Q: Let's begin with the two partners. The target is a LysM peptidoglycan-binding domain-containing protein from Chloroflexota; LysM domains are known for recognizing peptidoglycan.
Target: MSKEAFDRQDHKTSKPKAGATVFKGSHTVKTGETLSQIAQEHYGSPDREKWMAIFEANKEVIGDNPSALKVGQVIRIPKL
The binder is an antibody Fv, a heavy and a light variable domain, with each chain numbered sequentially.
Starting design: VH: EVQLVESGGGLVKPGGSLRLSCAASGFTFSKYGMSWVRQTPEKRLEWVATISSSGSVTYFPDSVQGRFTISRDNAKNSLYLQMNSLRAEDTAVYYCARDVYTDGRGGDGSWGQGTTVTVSS VL: DIVMTQTPLSLSVTPGQPASISCKSSQSLLFDGIDNYLNWYLQKPGQSPQLLIYLASKRASGVPDRFSGSGSGTDFTLKISRVEAEDVGVYYCLQSLVYPQTFGGGTKVEIK

This is the structural model for those sequences.
Amino acid sequence: MSKEAFDRQDHKTSKPKAGATVFKGSHTVKTGETLSQIAQEHYGSPDREKWMAIFEANKEVIGDNPSALKVGQVIRIPKL
Amino acid sequence: EVQLVESGGGLVKPGGSLRLSCAASGFTFSKYGMSWVRQTPEKRLEWVATISSSGSVTYFPDSVQGRFTISRDNAKNSLYLQMNSLRAEDTAVYYCARDVYTDGRGGDGSWGQGTTVTVSS
Amino acid sequence: DIVMTQTPLSLSVTPGQPASISCKSSQSLLFDGIDNYLNWYLQKPGQSPQLLIYLASKRASGVPDRFSGSGSGTDFTLKISRVEAEDVGVYYCLQSLVYPQTFGGGTKVEIK
Repeated sequence: MSKEAFDRQDHKTSKPKAGATVFKGSHTVKTGETLSQIAQEHYGSPDREKWMAIFEANKEVIGDNPSALKVGQVIRIPKL
Repeated sequence: EVQLVESGGGLVKPGGSLRLSCAASGFTFSKYGMSWVRQTPEKRLEWVATISSSGSVTYFPDSVQGRFTISRDNAKNSLYLQMNSLRAEDTAVYYCARDVYTDGRGGDGSWGQGTTVTVSS
Repeated sequence: DIVMTQTPLSLSVTPGQPASISCKSSQSLLFDGIDNYLNWYLQKPGQSPQLLIYLASKRASGVPDRFSGSGSGTDFTLKISRVEAEDVGVYYCLQSLVYPQTFGGGTKVEIK
């Protein structure tokens, strides 16, 4: 039990390093916008890879549903 | 004509390490996100890791977070999985898979033939 | 995590007859009212999985038109209009809307 809890704690604090997240700007969500449209604007592509990167970098603001953007949310655009 | 060939599997003791490789050909490797998916002896499929087309972003499930590292070398058309602190539950056939949704067209869901990893005392 | 439930666990089909496989997700897979991030794969005996259907209903390159996918939200169906001997194997669904991506438990299809 304590070894398993210790392993989970170590796991959470030692994420694999792919490189520190670098942001190239921010975006205030407009009426009717979707993550794919925001990805199109900032990356020139609406593909899942692009909107997923925005979603995962901003989960604290957006929550768990990639379709639940709210007008006025300020999200940061990761550099890909 | 897409080809993905995994290698590097083998028998390893718990706590050990292995590095898997996937050689890609027949497509522009740098345009596509790549994933590792494993199939357990019970035939369950489990997603293991994903790396973006440029290599700048990676994703893992909690079960391997902190133990596995995914990387790619776009100049060599190669994908890698570094597996550390291996456990018996990591025993599986490991497949390299190209992202279905990259470039907006989808529809080519090629997987490699797999490489077997056995973690046993 | 999104749990994916496939039914039936297995089915035995007379050649030339239709087959239908269900996949249900614990949460909606619909993105922005348009795309359902649900894929279907077939693993033939001794082979790796191959993509049949993506975005719930789109056939992958080279997949025969006897395979069709339908459904939206949480309920999805793969249909084979006329099962052939080469269609035997295990069918899996996958949700790719959110991480962790998760697979269904599989449906074995065999010829009787």
How does it sit?

A: It sits across a helix and the neighbouring loops of the target. Heavy Gly33 and Ser53 hydrogen-bond to the target's Glu49, heavy Tyr59 rests against its Glu56, and heavy Tyr101 lies on its Arg48. Heavy Asp103 and Gly104 make backbone hydrogen bonds to its Asp47. From the light chain, Phe31 covers Ser36, Trp51 and Pro66, while Leu97 and Val98 also meet Pro66. Every gain, loss or null result discussed here is a computed estimate, as are the structures; nothing has been measured.

Q: The first step pairs light Y37S with light L97W. Tyr37, in CDR-L1, lies on the target's Arg48 and Trp51 and hydrogen-bonds to Trp51; Leu97, in CDR-L3, touches Pro66. Relative to the baseline, is Y37S/L97W expected to raise predicted binding or to reduce it?

A: Reduce it, most likely, and by a lot. The model cannot settle on a placement for the variant, so there are no new contacts to read. Serine lacks the ring and reach of tyrosine, which probably hurts beside Trp51, but the larger Trp97 may share the blame. The baseline stays.

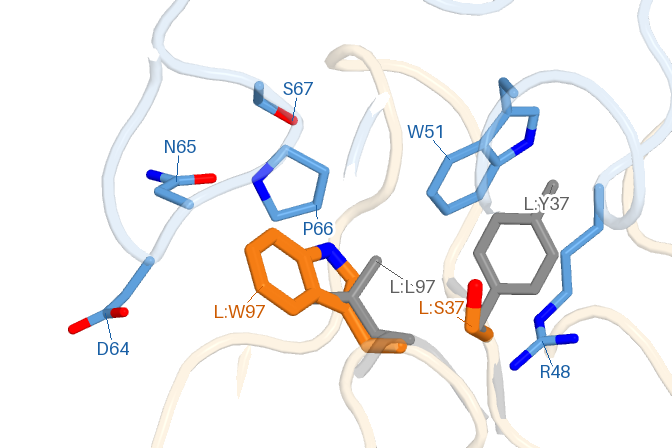
Light Y37S and L97W near target residues Arg48, Trp51 and Pro66, with the old side chains gray, the new ones orange and the target's residues blue, laid onto the earlier design's pose. Each close-up shows one of several predicted models, with close polar atoms joined by dashes; a bond that most other predictions lack is treated as absent in the text.

Q: Next come heavy Y101H, light Y37L and light Y99F. Heavy Tyr101, in CDR-H3, covers the target's Arg48; light Tyr37 has the contacts just described; light Tyr99, in CDR-L3, rests on Met52 and Glu56. Is the trio harmful or helpful?

A: Harmful, apparently, with a large predicted loss and no reliable placement. Each replacement removes a tyrosine hydroxyl, and two also remove the phenol ring, so lost polar and aromatic contact is a plausible cause. The step cannot say which change matters most, and the baseline is kept.

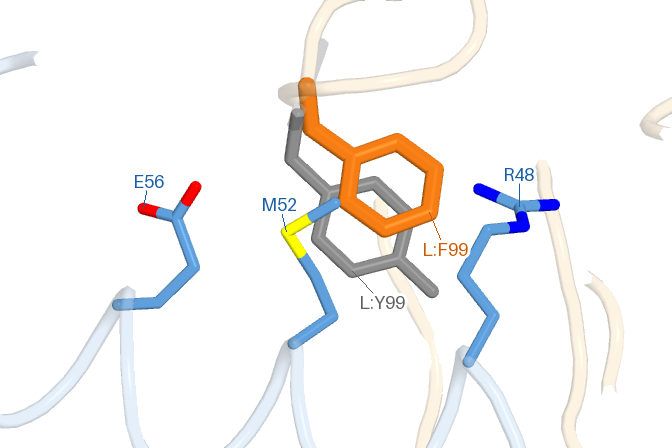
Light Y99F beside the target's Arg48, Met52 and Glu56.

Q: Now light S96P with light Y99P, both in CDR-L3. Ser96 gives a backbone hydrogen bond to the target's Arg48, and Tyr99 still lies on Met52 and Glu56. Better binder, worse binder, or equivalent?

A: Worse binder, by a wide predicted margin. Again the modelled complex is not dependable. Proline has no backbone N–H and restricts the loop, and at 99 it also replaces a broad aromatic side chain; either could contribute. Neither replacement is carried forward.

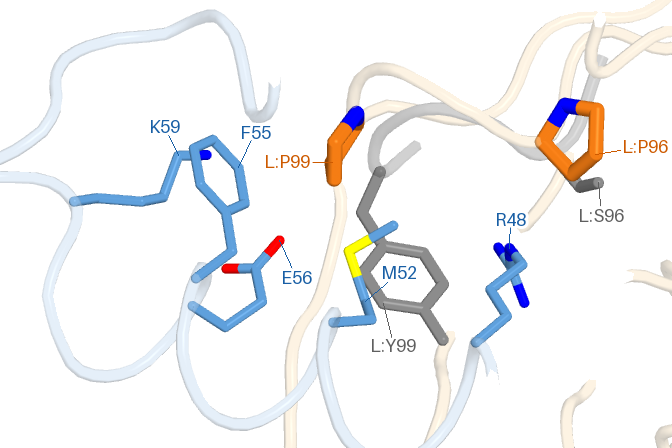
Light S96P and Y99P near target residues Arg48, Met52 and Glu56.

Q: If I introduce light F31Y and light S96N, does predicted binding go down? Phe31, in CDR-L1, covers the target's Ser36, Trp51 and Pro66, and Ser96 has its backbone bond to Arg48.

A: Yes, it is predicted to drop sharply, and the complex has no trustworthy arrangement. Tyrosine adds a polar hydroxyl to a largely nonpolar contact, which may be unwelcome, but Asn96 changes at the same time. The contacts cannot separate the two, so the baseline remains.

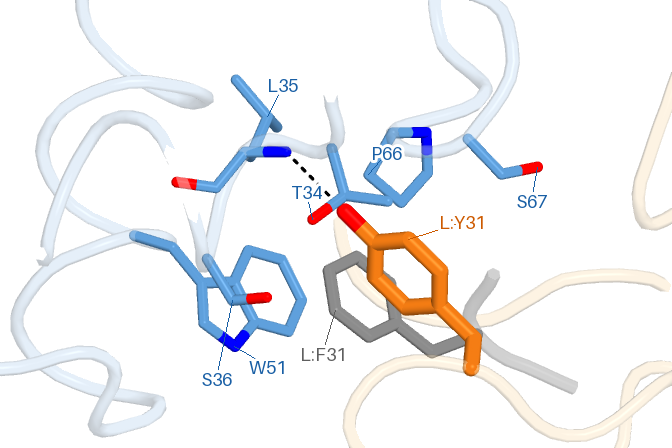
Light F31Y near target residues Ser36, Trp51 and Pro66.

Q: Heavy Y59M and light Y99F are next. Heavy Tyr59, in CDR-H2, and light Tyr99 both rest against the target's Glu56, and Tyr99 also reaches Met52. Is this pair bad news for predicted binding?

A: Yes, predicted binding suffers badly, and the model finds no firm placement. Both replacements remove a hydroxyl near a charged glutamate, and methionine gives up the ring too. That loss of polarity is a reasonable suspicion, not a proven cause. The baseline is unchanged.

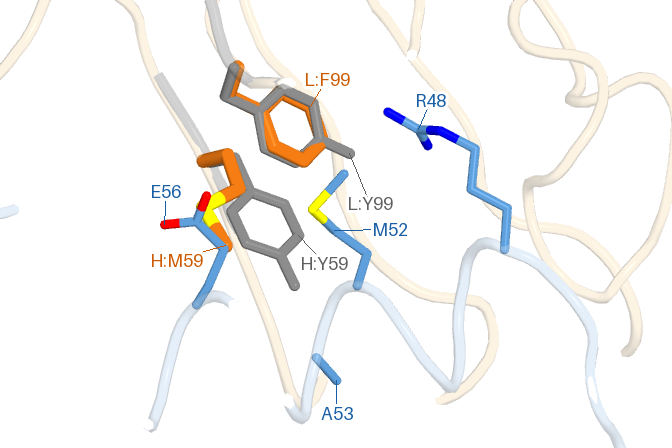
Heavy Y59M and light Y99F near target residues Met52 and Glu56, laid onto the earlier design's pose.

Q: Consider light D32H with light I34E, both in CDR-L1. Asp32 hydrogen-bonds to the target's Thr34 and Ser67, partly through its own backbone; Ile34 has no steady contact. Is the pair expected to raise predicted binding or to reduce it?

A: Raise it, most likely. His32 keeps the backbone bond to Ser67, rests on Thr34, Ser67 and Leu69, and its side chain hydrogen-bonds to the backbone of Leu35 and Pro66. Glu34 makes only loose contact with Thr34 and Ser36. The longer reach of histidine may help, though the pair was not split. Both replacements enter the baseline.

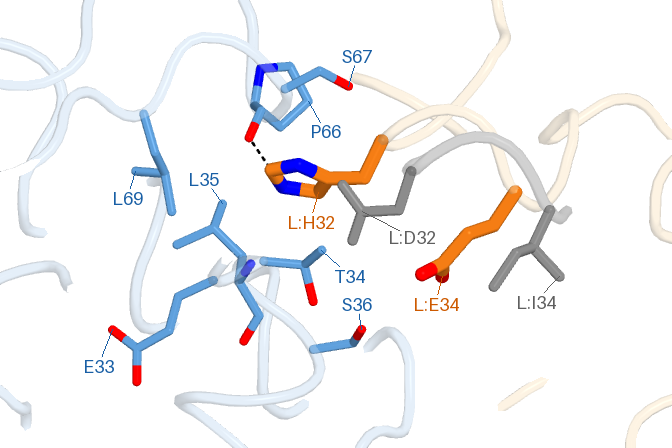
Light D32H and I34E near target residues Thr34, Leu35, Pro66, Ser67 and Leu69.

Q: On this new baseline, take light S96N and light L97T. Ser96 now lies against the target's Arg48 as well as bonding to it through the backbone, and Leu97 still meets Pro66. Harmful or helpful?

A: Harmful, apparently, and strongly so in the predictions. Asn96 keeps both contacts with Arg48, but Thr97 makes only slight contact with Trp51, Met52 and Pro66. The modelled pose shifts, and light Gln101 loses its hydrogen bond to Arg48. Threonine's smaller, more polar side chain may fill the Pro66 contact poorly. The pair is dropped.

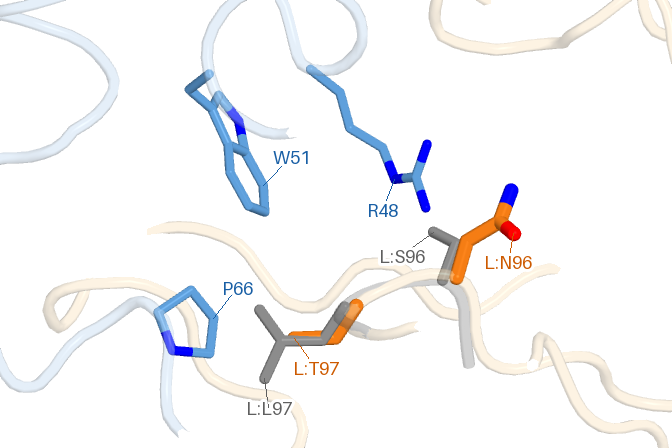
Light S96N and L97T near target residues Arg48, Trp51 and Pro66.

Q: Evaluate light L97M with light Y99R. Leu97 touches the target's Pro66, and Tyr99 covers Met52 and Glu56. Better, worse, or equivalent?

A: Worse binder, with a large predicted drop and an unsettled complex. Arginine could in principle attract Glu56, but it gives up the aromatic surface that tyrosine offers Met52. That may explain part of the loss; Met97 cannot be judged separately. The baseline holds.

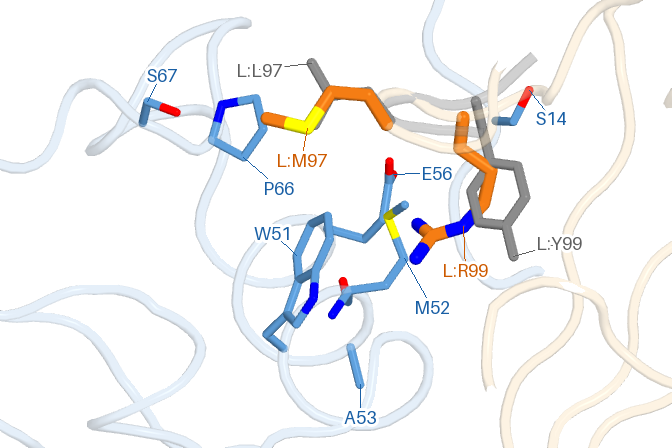
Light L97M and Y99R near target residues Met52, Glu56 and Pro66, laid onto the earlier design's pose.

Q: Suppose I introduce light H32E and light Q101E. His32 has the contacts gained earlier, and Gln101, in CDR-L3, hydrogen-bonds to the target's Arg48. Does predicted binding go down?

A: No, it is predicted to go up. Glu32 keeps the backbone bond to Ser67 and hydrogen-bonds to Thr34 and Ser36, and to the backbone of Leu35 and Ser36. Glu101 forms a salt bridge with Arg48, a natural match of opposite charges. Some neighbouring light-chain contacts disappear, and the two replacements are not tested apart. Both join the baseline.

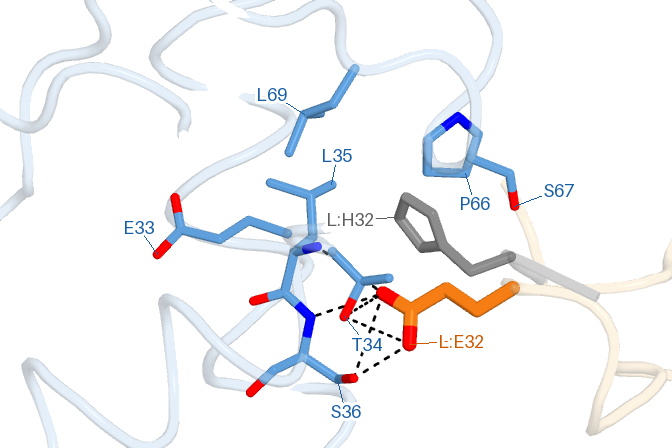
Light H32E near target residues Thr34, Leu35, Ser36, Ser67 and Leu69.

Q: Now heavy Y101N, light E32H and light L97F together. Heavy Tyr101 covers the target's Arg48, light Glu32 bonds around Thr34 to Ser36 and to Ser67, and light Leu97 meets Pro66. Is this bad news?

A: Yes, predicted binding falls steeply, without a dependable placement. Asparagine removes the aromatic surface over Arg48, a possible cost, but three changes arrive together and none can be singled out. The baseline does not move.

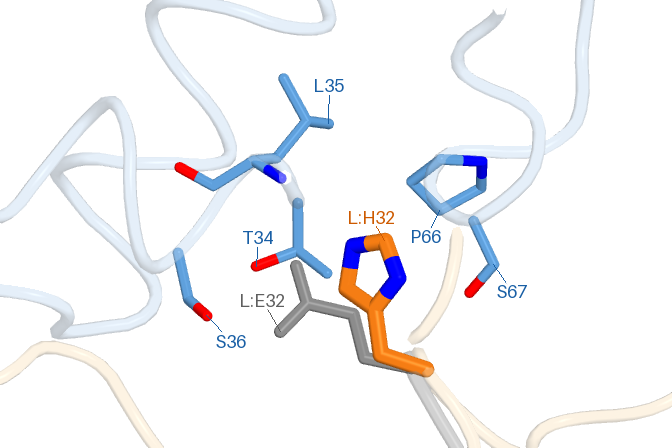
Light E32H near target residues Thr34, Leu35, Ser36 and Ser67, laid onto the earlier design's pose.

Q: Then leave heavy Tyr101 alone and make only light E32H and light L97F, at the same contacts with Thr34 to Ser36, Ser67 and Pro66. Is predicted binding expected to rise or fall?

A: Fall, most likely, again by a large margin and with no settled complex. So the heavy Y101N change cannot be the only problem in the previous step. The contacts do not explain why this pair fares so poorly, and the baseline stays.

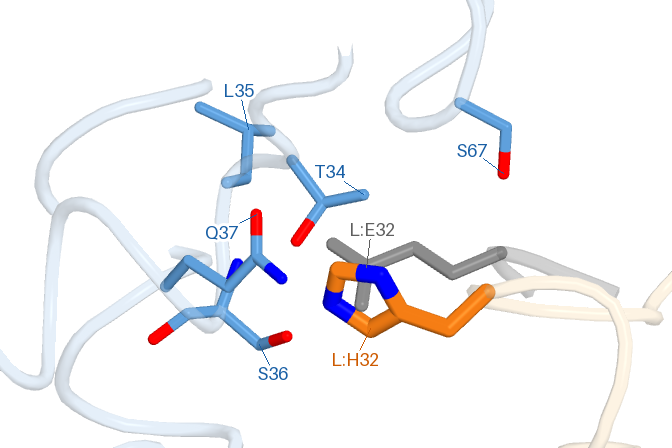
Light E32H near target residues Thr34, Leu35, Ser36 and Ser67, laid onto the earlier design's pose.

Q: Keep that light pair, E32H/L97F, and add heavy D103S. Asp103, in CDR-H3, makes a backbone hydrogen bond to the target's Asp47, with its own negative charge close to that residue's. Harmful or helpful?

A: Helpful, apparently, in the predictions. Ser103 keeps the backbone bond and adds a side-chain hydrogen bond to Asp47. Phe97 still meets Pro66, and His32 regains its contacts with Thr34, Ser67, Leu69 and the backbone of Leu35 and Pro66. Since the light pair alone fares far worse, D103S makes the predicted difference here, plausibly by removing a clash of like charges. All three enter the baseline.

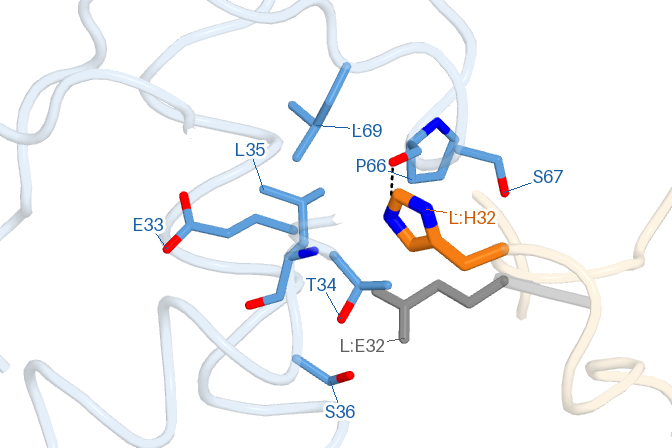
Light E32H near target residues Thr34, Leu35, Pro66, Ser67 and Leu69.

Q: Evaluate heavy S52R, heavy S56R and light F31L. In CDR-H2, Ser52 touches the target's Glu49 and Ser56 its Leu80; light Phe31 now covers Leu35, Ser36, Trp51 and Pro66. Better, worse, or equivalent?

A: Worse binder, by a large predicted margin. Arg52 reaches Glu49 and Ala53, but Arg56 has no steady contact, and Leu31 keeps only Trp51 and Pro66. The pose shifts, and heavy Gly33 loses its bond to Glu49. Leucine's smaller, non-aromatic side chain may contribute, but the step does not isolate it. The trio is left out.

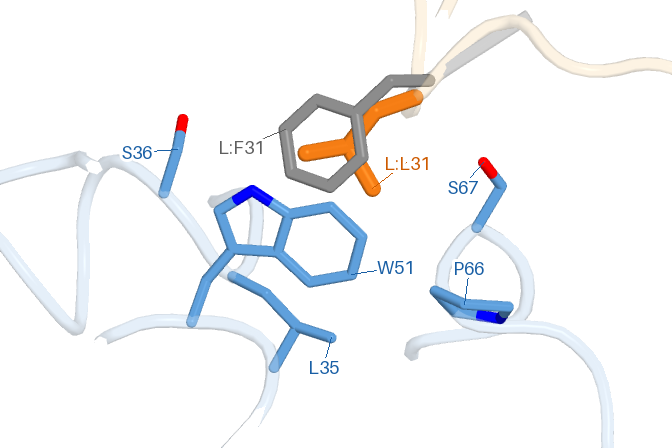
Light F31L near target residues Leu35, Ser36, Trp51 and Pro66.

Q: If I introduce heavy Y59W and light E101P, does predicted binding go down? Heavy Tyr59 rests on the target's Glu56, and light Glu101 holds the salt bridge with Arg48.

A: Yes, it is predicted to drop sharply, with no convincing placement. Proline cannot supply the negative charge that pairs with Arg48, a likely cost, though Trp59 may add its own. The baseline is retained.

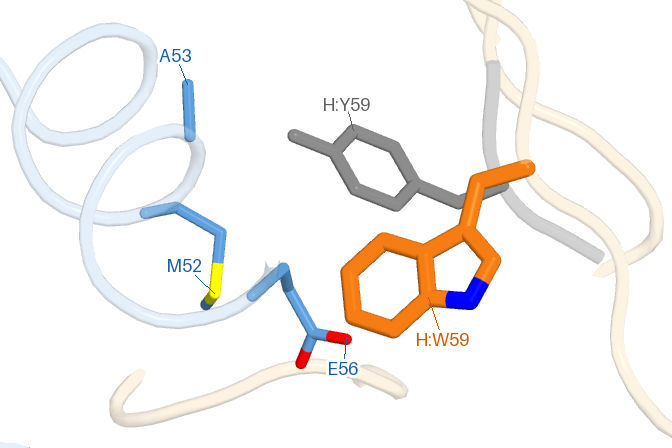
Heavy Y59W near target residues Met52, Ala53 and Glu56, laid onto the earlier design's pose.

Q: Take heavy G33S with heavy S53E. Gly33, in CDR-H1, and Ser53, in CDR-H2, both hydrogen-bond to the target's Glu49. Is the pair bad news?

A: Yes, predicted binding suffers, though less severely than in the steepest drops. Ser33 only grazes Glu49. Glu53 gains a salt bridge with Lys50 but puts a negative charge close to Glu49, and the pose shifts. That repulsion may outweigh the new attraction. Neither replacement is kept.

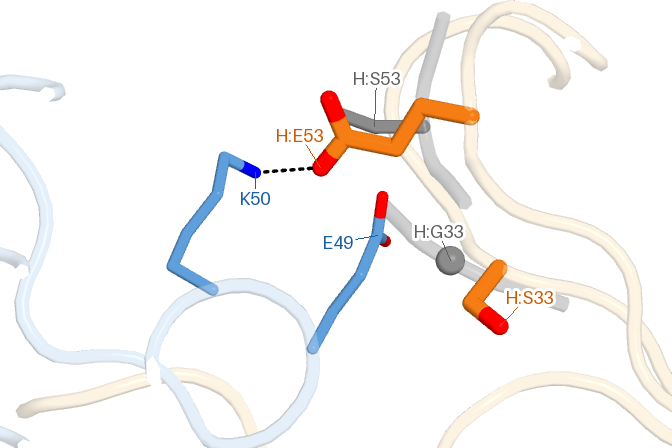
Heavy G33S and S53E near target residues Glu49 and Lys50.

Q: Which design ends up best, then?

A: The one reached with heavy D103S and light E32H/L97F. Against the start it carries heavy D103S and light D32H, I34E, L97F and Q101E, and it is predicted to bind far better, with a confidently modelled interface.
Final design: VH: EVQLVESGGGLVKPGGSLRLSCAASGFTFSKYGMSWVRQTPEKRLEWVATISSSGSVTYFPDSVQGRFTISRDNAKNSLYLQMNSLRAEDTAVYYCARDVYTSGRGGDGSWGQGTTVTVSS VL: DIVMTQTPLSLSVTPGQPASISCKSSQSLLFHGEDNYLNWYLQKPGQSPQLLIYLASKRASGVPDRFSGSGSGTDFTLKISRVEAEDVGVYYCLQSFVYPETFGGGTKVEIK

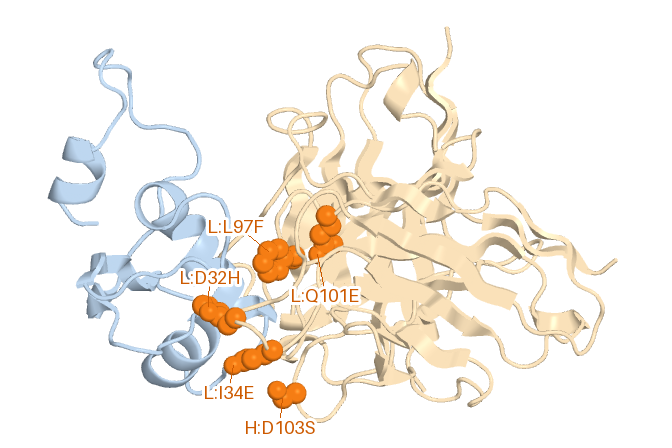
The whole final complex, with the target pale blue, the binder pale orange and the side chains that differ from the start shown as orange spheres.

Q: So what does this target want from a binder?

A: The predictions favor matching charge around the helix. The target's Arg48 suits an acidic partner at light 101, while its Asp47 and Glu49 suit small, uncharged hydrogen-bonding residues: serine at heavy 103 and 53, with glycine at heavy 33. Extra negative charge near those acids is best avoided.

They also favor keeping the aromatic residues: light Tyr37 by Arg48 and Trp51, light Tyr99 by Met52 and Glu56, light Phe31 by Trp51 and Pro66, and heavy Tyr59 and Tyr101. Every replacement tried at these positions sits in a losing step, but always with companions, so the individual costs remain uncertain.

Light 96 is best left as serine, with the same caution. Light 97 wants a nonpolar side chain against Pro66; phenylalanine does well only alongside heavy Ser103, while tryptophan, methionine and threonine all appear in losing combinations. Light 32 needs a polar side chain that can bond near Thr34 to Ser36 and Ser67. Histidine and glutamate both appear in designs predicted to improve, so the choice seems to depend on its surroundings.